Minibinder design against glutathione transferase lambda 2

The target is glutathione transferase lambda 2 from Mesangiospermae.

Target sequence: MQDPDKRQFAEELLSYTDSFNKGVITSFKADGMNDAGAAFDYIEMALSKFDDGPFFLGQFSLVDIAYAPFIERFQPFLLDVKKYDIKAGRPKLATWIEEMNKNEAYKQTSLDPEEYIATYKKRFLAQL

Starting binder sequence: EEEEEEEDDDGGDSELERAKRRGLRRLRRELRRFNRQLIDLERELKEERANNEPIDLDEEDADLEIDMVQVEALVAQLR

Predicted structure:
Amino acid sequence: MQDPDKRQFAEELLSYTDSFNKGVITSFKADGMNDAGAAFDYIEMALSKFDDGPFFLGQFSLVDIAYAPFIERFQPFLLDVKKYDIKAGRPKLATWIEEMNKNEAYKQTSLDPEEYIATYKKRFLAQL
Amino acid sequence: EEEEEEEDDDGGDSELERAKRRGLRRLRRELRRFNRQLIDLERELKEERANNEPIDLDEEDADLEIDMVQVEALVAQLR
Repeated sequence: MQDPDKRQFAEELLSYTDSFNKGVITSFKADGMNDAGAAFDYIEMALSKFDDGPFFLGQFSLVDIAYAPFIERFQPFLLDVKKYDIKAGRPKLATWIEEMNKNEAYKQTSLDPEEYIATYKKRFLAQL
Repeated sequence: EEEEEEEDDDGGDSELERAKRRGLRRLRRELRRFNRQLIDLERELKEERANNEPIDLDEEDADLEIDMVQVEALVAQLR
């Protein structure tokens, strides 16, 4: 890693994934979106850390790959079920999602949003 | 590196390829933790309604494998 600040921040972001996921998942059953909102606000701030590109470390890195599967699953479910648009008020996150969708491997391996919604509705809303 | 240096020098792997393998192992552990969090949530929701309702666990690894296919494809593009 040529930049020690980027190396340190990469480790912080990779270590944060557990707390990020827990915060978002907790909001699946909660009345409010406070925990998910805090998690996505942190991600928005993290995407503002470096200005040499749209990815977490500026350039595409392992950190983007770590977060992509989680955000891909959360975005459509939260919008459909909680009416919560994770991109609203988060322009860096909106840009990051757009840039990830330009990646051919990511695009080819992504599922349709409706498949993620159907899966999580079956698992969680049938119980509610 | 004590954990990810299981093979000192396995006959030709570059530092780049070893770093990719370490990254994949880390990402797989994170995805397993995520799947566990989802399972815990399912159990919590079922306890709020009724206990002893069976849970279909057959799809646990299917969600993980889908994420790993995407992750492997993305990791191959690094560099």

All structures and outcomes described here are computed predictions, and none comes from an experiment.

Trial 1. The mutation p.Glu5Asp shortens a binder loop residue that has no stable contact with the target. The modelled interface improves greatly, and this variant becomes the template, the best design so far, on which new mutations are made. Asp5 makes no stable contact either. Binder Leu31, Phe34 and Gln37 gain packing against target Pro69, Arg73 and Ile25 respectively, but the contacts do not explain how so distant a change does this.

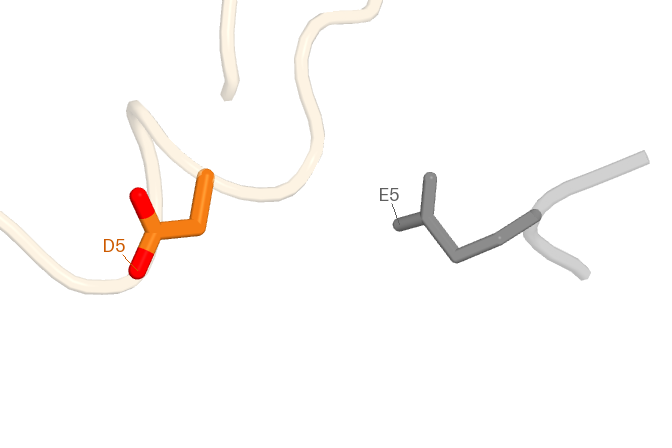
p.Glu5Asp, with the old binder overlaid on the new pose, the old side chain gray and the new one orange; target residues, blue in the close-ups, are too distant to appear here. Only one of the repeated predictions is pictured each time, with dashes for its possible hydrogen bonds; the text goes by what most predictions agree on, which may be fewer bonds.

Trial 2. In the binder's first helix, p.Leu38Phe replaces a leucine packed against target Ile25, Tyr120 and Phe124. This is predicted to be severely damaging, and Leu38 stays. The ring reaches target Phe28 but loses Ile25, while binder Gln37 loses its hydrogen bond to the target Asp18 backbone. The site probably cannot take the extra bulk without shifting the helix.

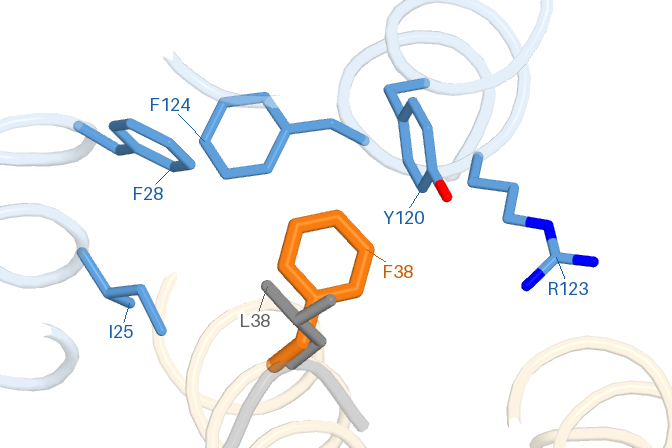
p.Leu38Phe with target Ile25, Phe28, Tyr120, Arg123 and Phe124.

Trial 3. The mutations p.Glu44Ala, p.Leu45Thr and p.Arg49Phe alter the far end of the first helix. Glu44 forms a salt bridge with target Lys29, Leu45 rests on target Phe124 and Gln127, and Arg49 grazes target Ala126. The modelled interface deteriorates sharply, so the template is kept. All three new side chains merely brush the target. Losing the salt bridge and the leucine's packing may both contribute.

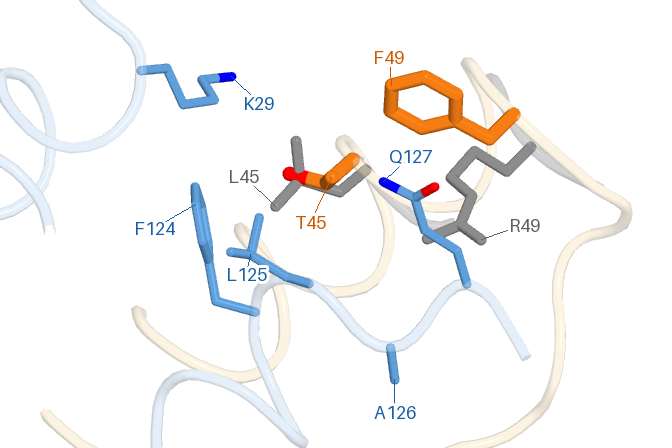
p.Leu45Thr and p.Arg49Phe with target Lys29 and Phe124 through Gln127.

Trial 4. With p.Leu27Gln, a polar side chain replaces a first-helix leucine lying on target Leu62, Ile65 and Ala66. A large deterioration of the modelled interface follows, and Leu27 is retained. Gln27 touches Ala66 and hydrogen-bonds to its backbone but leaves the other two residues. That bond is probably poor compensation for uncovering a hydrophobic patch.

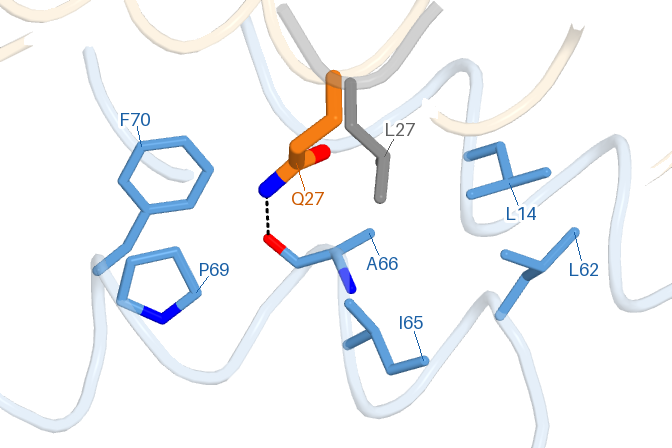
p.Leu27Gln with target Leu62, Ile65, Ala66 and their neighbours.

Trial 5. The mutation p.Leu41Phe enlarges a first-helix residue that contacts target Ile25, Phe28, Lys29 and Phe124. It is predicted to be advantageous and enters the template. Phe41 keeps the same partners, and binder Glu48 gains a salt bridge with target Lys29. The ring likely fills this partly aromatic site more completely than leucine does.

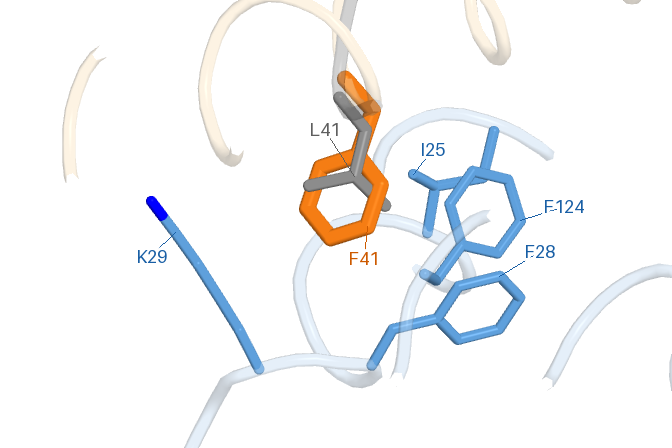
p.Leu41Phe with target Ile25, Phe28, Lys29 and Phe124.

Trial 6. This trial pairs p.Leu27Ile with p.Phe34Glu. Leu27 covers target Leu62, Ile65 and Ala66, while Phe34, midway along the same helix, lies against target Asn21, Phe70, Arg73 and Phe74. The modelled interface deteriorates, and neither is kept. Ile27 preserves the leucine's contacts. Glu34 hydrogen-bonds to target Thr17 and Asn21, but loses Arg73 and Phe74 and brings a negative charge near target Asp18. It is the likelier cause, though it is not tested alone.

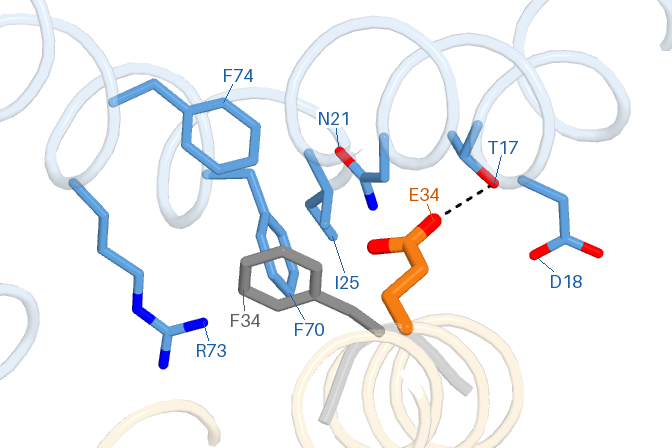
p.Phe34Glu with target Thr17, Asp18, Asn21, Phe70, Arg73 and Phe74.

Trial 7. The mutations are p.Arg49Trp and, in the second helix, p.Gln70Leu and p.Ala73Val. Arg49 and Ala73 hardly reach the target, whereas Gln70 hydrogen-bonds to target Glu72, Thr109 and Ser110 and packs against Tyr106 and Thr109. The set is predicted to be damaging and is dropped. Trp49 and Val73 gain packing on target Gln127 and Ala105 respectively. Leu70 keeps the glutamine's packing but cannot make its side-chain hydrogen bonds, a loss that may outweigh those gains.

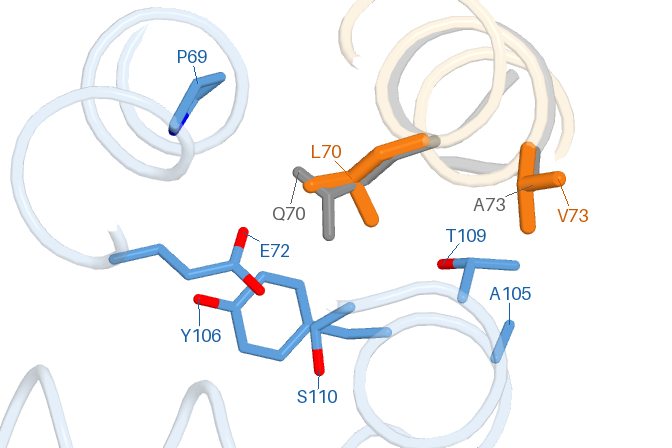
p.Gln70Leu and p.Ala73Val with target Glu72, Ala105, Tyr106, Thr109 and Ser110.

Trial 8. Three binder side chains shrink in p.Glu30Asp, p.Leu31Val and p.Val69Ala. Glu30 hydrogen-bonds to target Thr17 close to the like-charged Asp18, Leu31 sits on target Pro69, and Val69 skims target Thr109. The modelled interface deteriorates greatly, leaving the template unchanged. Asp30 loses the hydrogen bond but stays near Asp18, and Val31 and Ala69 make no lasting contact. Binder Leu38 also loses its packing, suggesting that the whole helix seats less well.

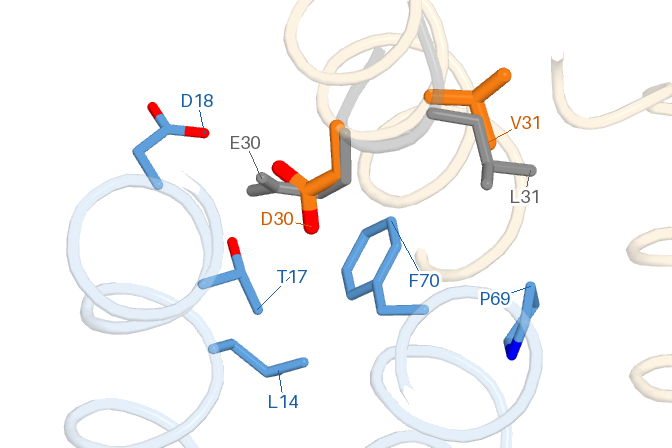
p.Glu30Asp and p.Leu31Val with target Leu14, Thr17, Asp18, Pro69 and Phe70.

Trial 9. In p.Val69Arg, a long, charged side chain replaces the second-helix valine that skims target Thr109. The mutation is predicted to be tolerated, with no real gain, and is not carried forward. Arg69 also only brushes Thr109, so this position probably contributes little to the interface.

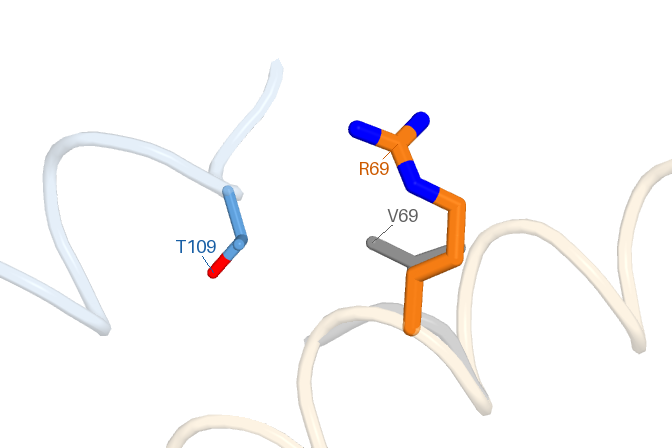
p.Val69Arg with target Thr109.

Trial 10. Here p.Glu30Asp is combined with p.Gln37Glu. In the template, Glu30 hydrogen-bonds to target Thr17, and Gln37 to the target Asp18 backbone. The pair is predicted to be strongly damaging and is discarded. Asp30 keeps its bond this time, but Glu37 loses the backbone bond and only grazes target Lys22 and Ile25. A carboxylate cannot donate a hydrogen bond as an amide does, which may explain part of the decline.

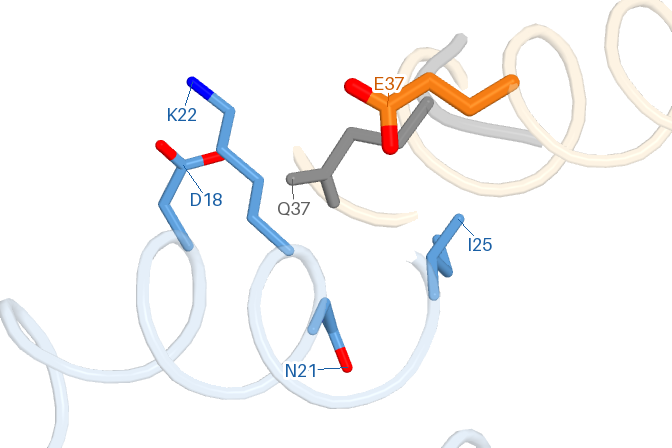
p.Gln37Glu with target Asp18, Asn21, Lys22 and Ile25.

Trial 11. This variant carries p.Arg26Phe, p.Leu27Phe and p.Leu74Val. Arg26 forms a salt bridge with target Glu11 and packs on Leu14, and Leu27 covers target Leu62, Ile65 and Ala66. Leu74, in the second helix, contacts target Phe60, Ile65, Ala105 and Tyr106. The modelled interface deteriorates severely, and the template stands. No reliable pose emerges, so new contacts cannot be read. Losing a charge pair while resizing two well-packed leucines may be too disruptive.

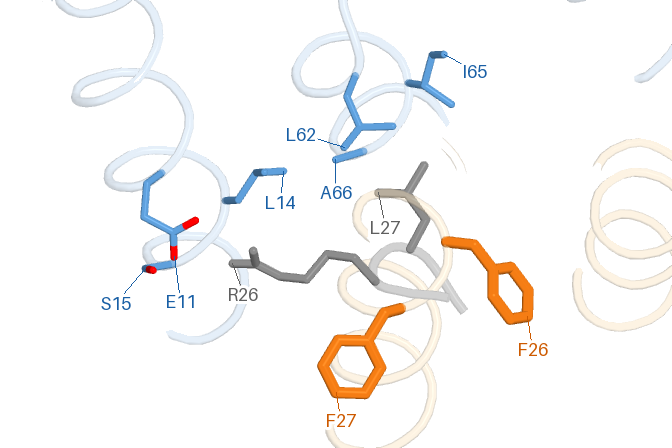
p.Arg26Phe and p.Leu27Phe overlaid on the template's pose, with target Glu11, Leu14, Ser15, Leu62, Ile65 and Ala66.

Trial 12. The first helix receives p.Arg33Ala, p.Phe34Leu and p.Arg49Lys. Arg33 forms a salt bridge with target Asp18, Phe34 lies against target Asn21, Phe70, Arg73 and Phe74, and Arg49 grazes the target's C-terminus. Together they are predicted to be highly damaging, and none is adopted. The variant cannot be placed on the target with confidence. The missing salt bridge and aromatic ring are plausible causes, but their effects cannot be separated.

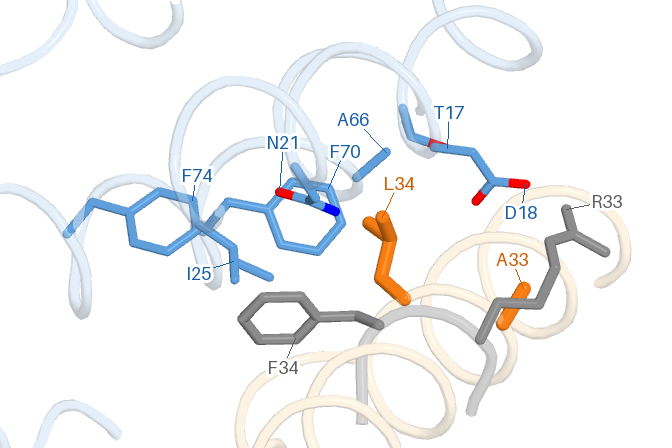
p.Arg33Ala and p.Phe34Leu overlaid on the template's pose, with target Thr17, Asp18, Asn21, Phe70 and Phe74.

Trial 13. The mutations p.Gln37Met and p.Asp63Gln change one residue in each helix. Gln37 hydrogen-bonds to the target Asp18 backbone, and Asp63 has only a glancing contact with target Arg123. The modelled interface improves, and both join the template. Met37 packs along target Asp18, Asn21, Lys22 and Ile25, while Gln63 brushes target Arg73 and Leu111. Broad packing may more than replace the lost hydrogen bond, although neither mutation is tested alone.

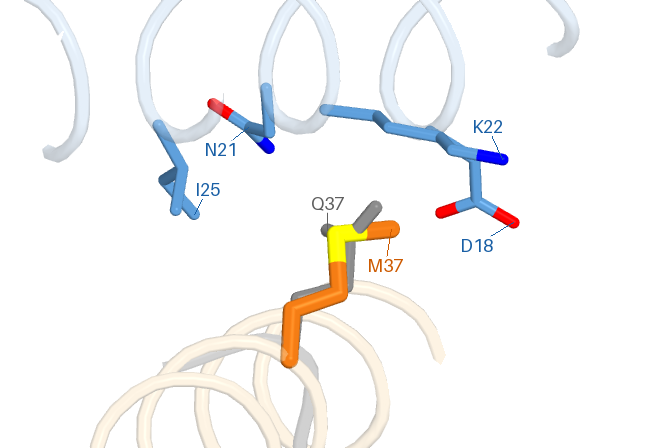
p.Gln37Met with target Asp18, Asn21, Lys22 and Ile25.

Trial 14. The mutation p.Gln70Lys puts a positive charge in place of the glutamine that hydrogen-bonds to target Glu72, Thr109 and Ser110. It is predicted to be tolerated without clear benefit, so the template keeps Gln70. Lys70 forms a salt bridge with Glu72 and hydrogen-bonds to Thr109, Ser110 and the Tyr106 backbone. One good polar arrangement appears to be exchanged for another.

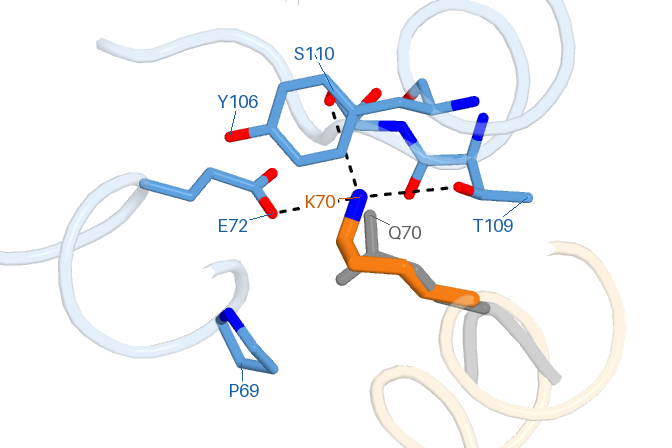
p.Gln70Lys with target Pro69, Glu72, Tyr106, Thr109 and Ser110.

Trial 15. Now p.Gln70Lys comes with p.Glu30Ile and p.Glu60Ala. Gln70 has the polar contacts just described, Glu30 hydrogen-bonds to target Thr17, and Glu60, in the second helix, forms a salt bridge with target Arg123. This combination is predicted to be advantageous, and all three enter the template. Ile30 packs on target Leu14, Thr17 and Phe70, Ala60 hardly reaches Arg123, and Lys70 repeats its contacts from trial 14. Since Lys70 alone is neutral, replacing an acid with a hydrophobic residue at position 30 is a plausible, though unproven, source of the gain.

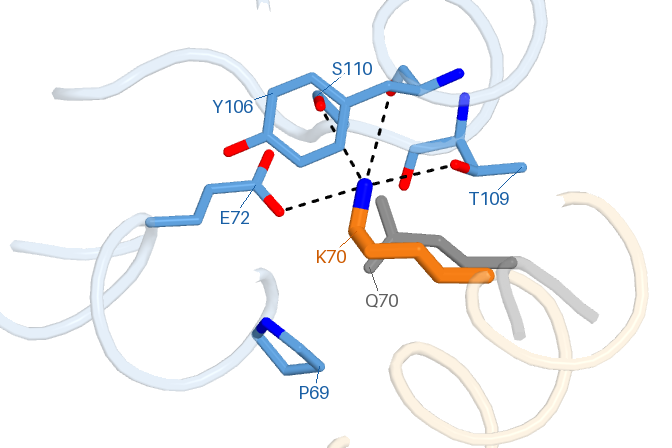
p.Gln70Lys in the triple variant, with target Pro69, Glu72, Tyr106, Thr109 and Ser110.

Trial 16. In the second helix, p.Val71Tyr enlarges a valine that rests on target Ile65. The modelled interface holds about level, and Val71 stays. Tyr71 adds packing on target Ala66 and Pro69 and a hydrogen bond to the Ala66 backbone. Binder Leu27 and Leu31, however, lose target Ile65 and Pro69 respectively, so the ring seems mainly to take over surface that is already covered.

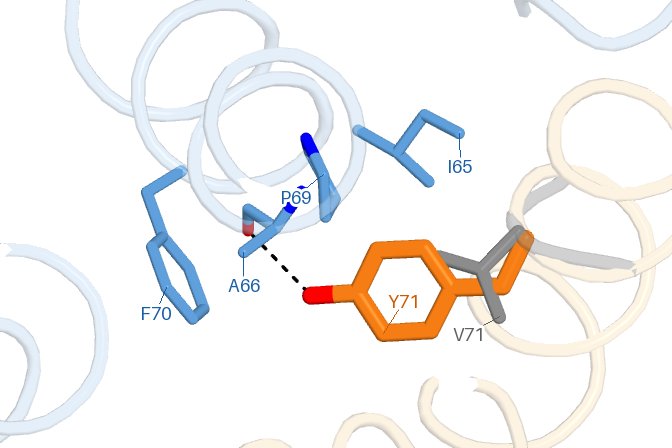
p.Val71Tyr with target Ile65, Ala66, Pro69 and Phe70.

Trial 17. The mutation p.Glu44Gly removes a first-helix side chain that forms a salt bridge with target Lys29. It is predicted to be tolerated but offers no advantage and is left out. Gly44 has no stable target contact. The bridge may be dispensable because binder Glu48 also pairs with Lys29.

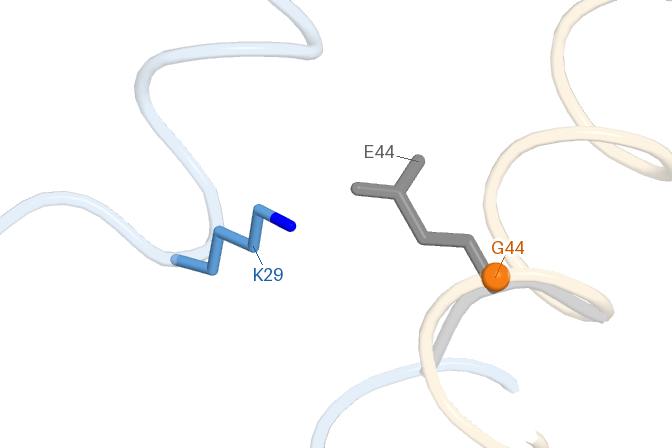
p.Glu44Gly with target Lys29.

Trial 18. With p.Glu42Leu, the first helix exchanges a glutamate that packs on target Arg123 and Phe124 and forms a salt bridge with Arg123. The modelled interface deteriorates steeply, and Glu42 is retained. Leu42 keeps only Phe124, and binder Leu38 loses target Tyr120. Binder Glu59 pairs with Arg123 instead, apparently without making up the loss. The bridge from position 42 probably helps hold this part of the helix in place.

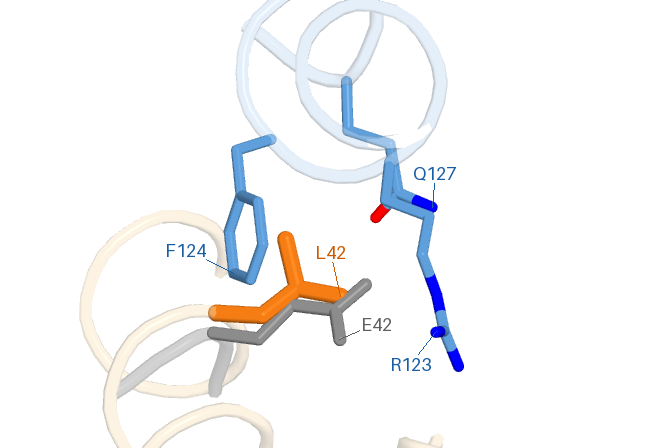
p.Glu42Leu with target Arg123, Phe124 and Gln127.

The best design overall is the template from trial 15, which carries p.Glu5Asp, p.Glu30Ile, p.Gln37Met, p.Leu41Phe, p.Glu60Ala, p.Asp63Gln and p.Gln70Lys. Its interface is modelled with confidence and is predicted to be far better than the starting one.

Final binder sequence: EEEEDEEDDDGGDSELERAKRRGLRRLRRILRRFNRMLIDFERELKEERANNEPIDLDEADAQLEIDMVKVEALVAQLR

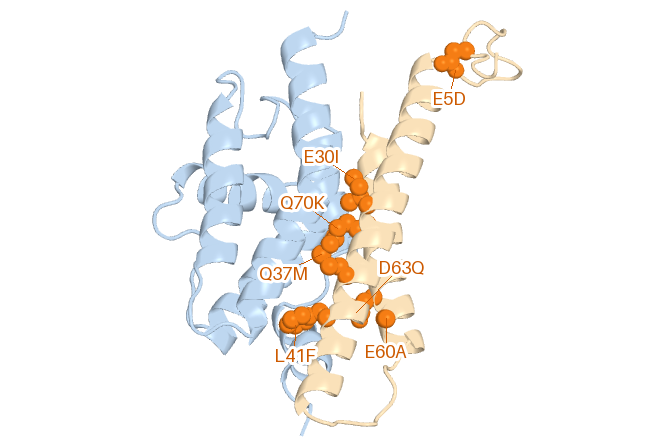
The final complex, with the target pale blue, the binder pale orange and side chains that differ from the start shown as orange spheres.

Against this target, the predictions favor a hydrophobic stripe along the binder's first helix, with each side chain sized to its site. It comprises Leu27 on target Leu62, Ile65 and Ala66, Leu31 on target Pro69, Phe34 on target Phe70 and Phe74, and Leu38 and Phe41 around target Ile25 and Phe124. Ile30 and Met37 extend the stripe, though each arrives with other mutations. From the second helix, Leu74 and Leu78 cover target Phe60 and Ile65.

Around this core, the predictions favor an acid at binder position 42 facing target Arg123, and a long hydrogen-bond donor, glutamine or lysine, at 70 facing target Glu72, Thr109 and Ser110. Binder Arg26 and Arg33 pair with target Glu11 and Asp18 and look worth keeping, although neither is changed alone. Binder positions 44, 69 and 71 accept quite different side chains when changed singly, and the large predicted gain from Asp5 remains unexplained.

The clearest things to avoid in the binder are a polar residue at 27, an aromatic ring at 38 and loss of the acid at 42. Combined mutations also argue, less firmly, against acids at 34 or 37 near target Asp18, a purely hydrophobic residue at 70 and smaller side chains in the packed core.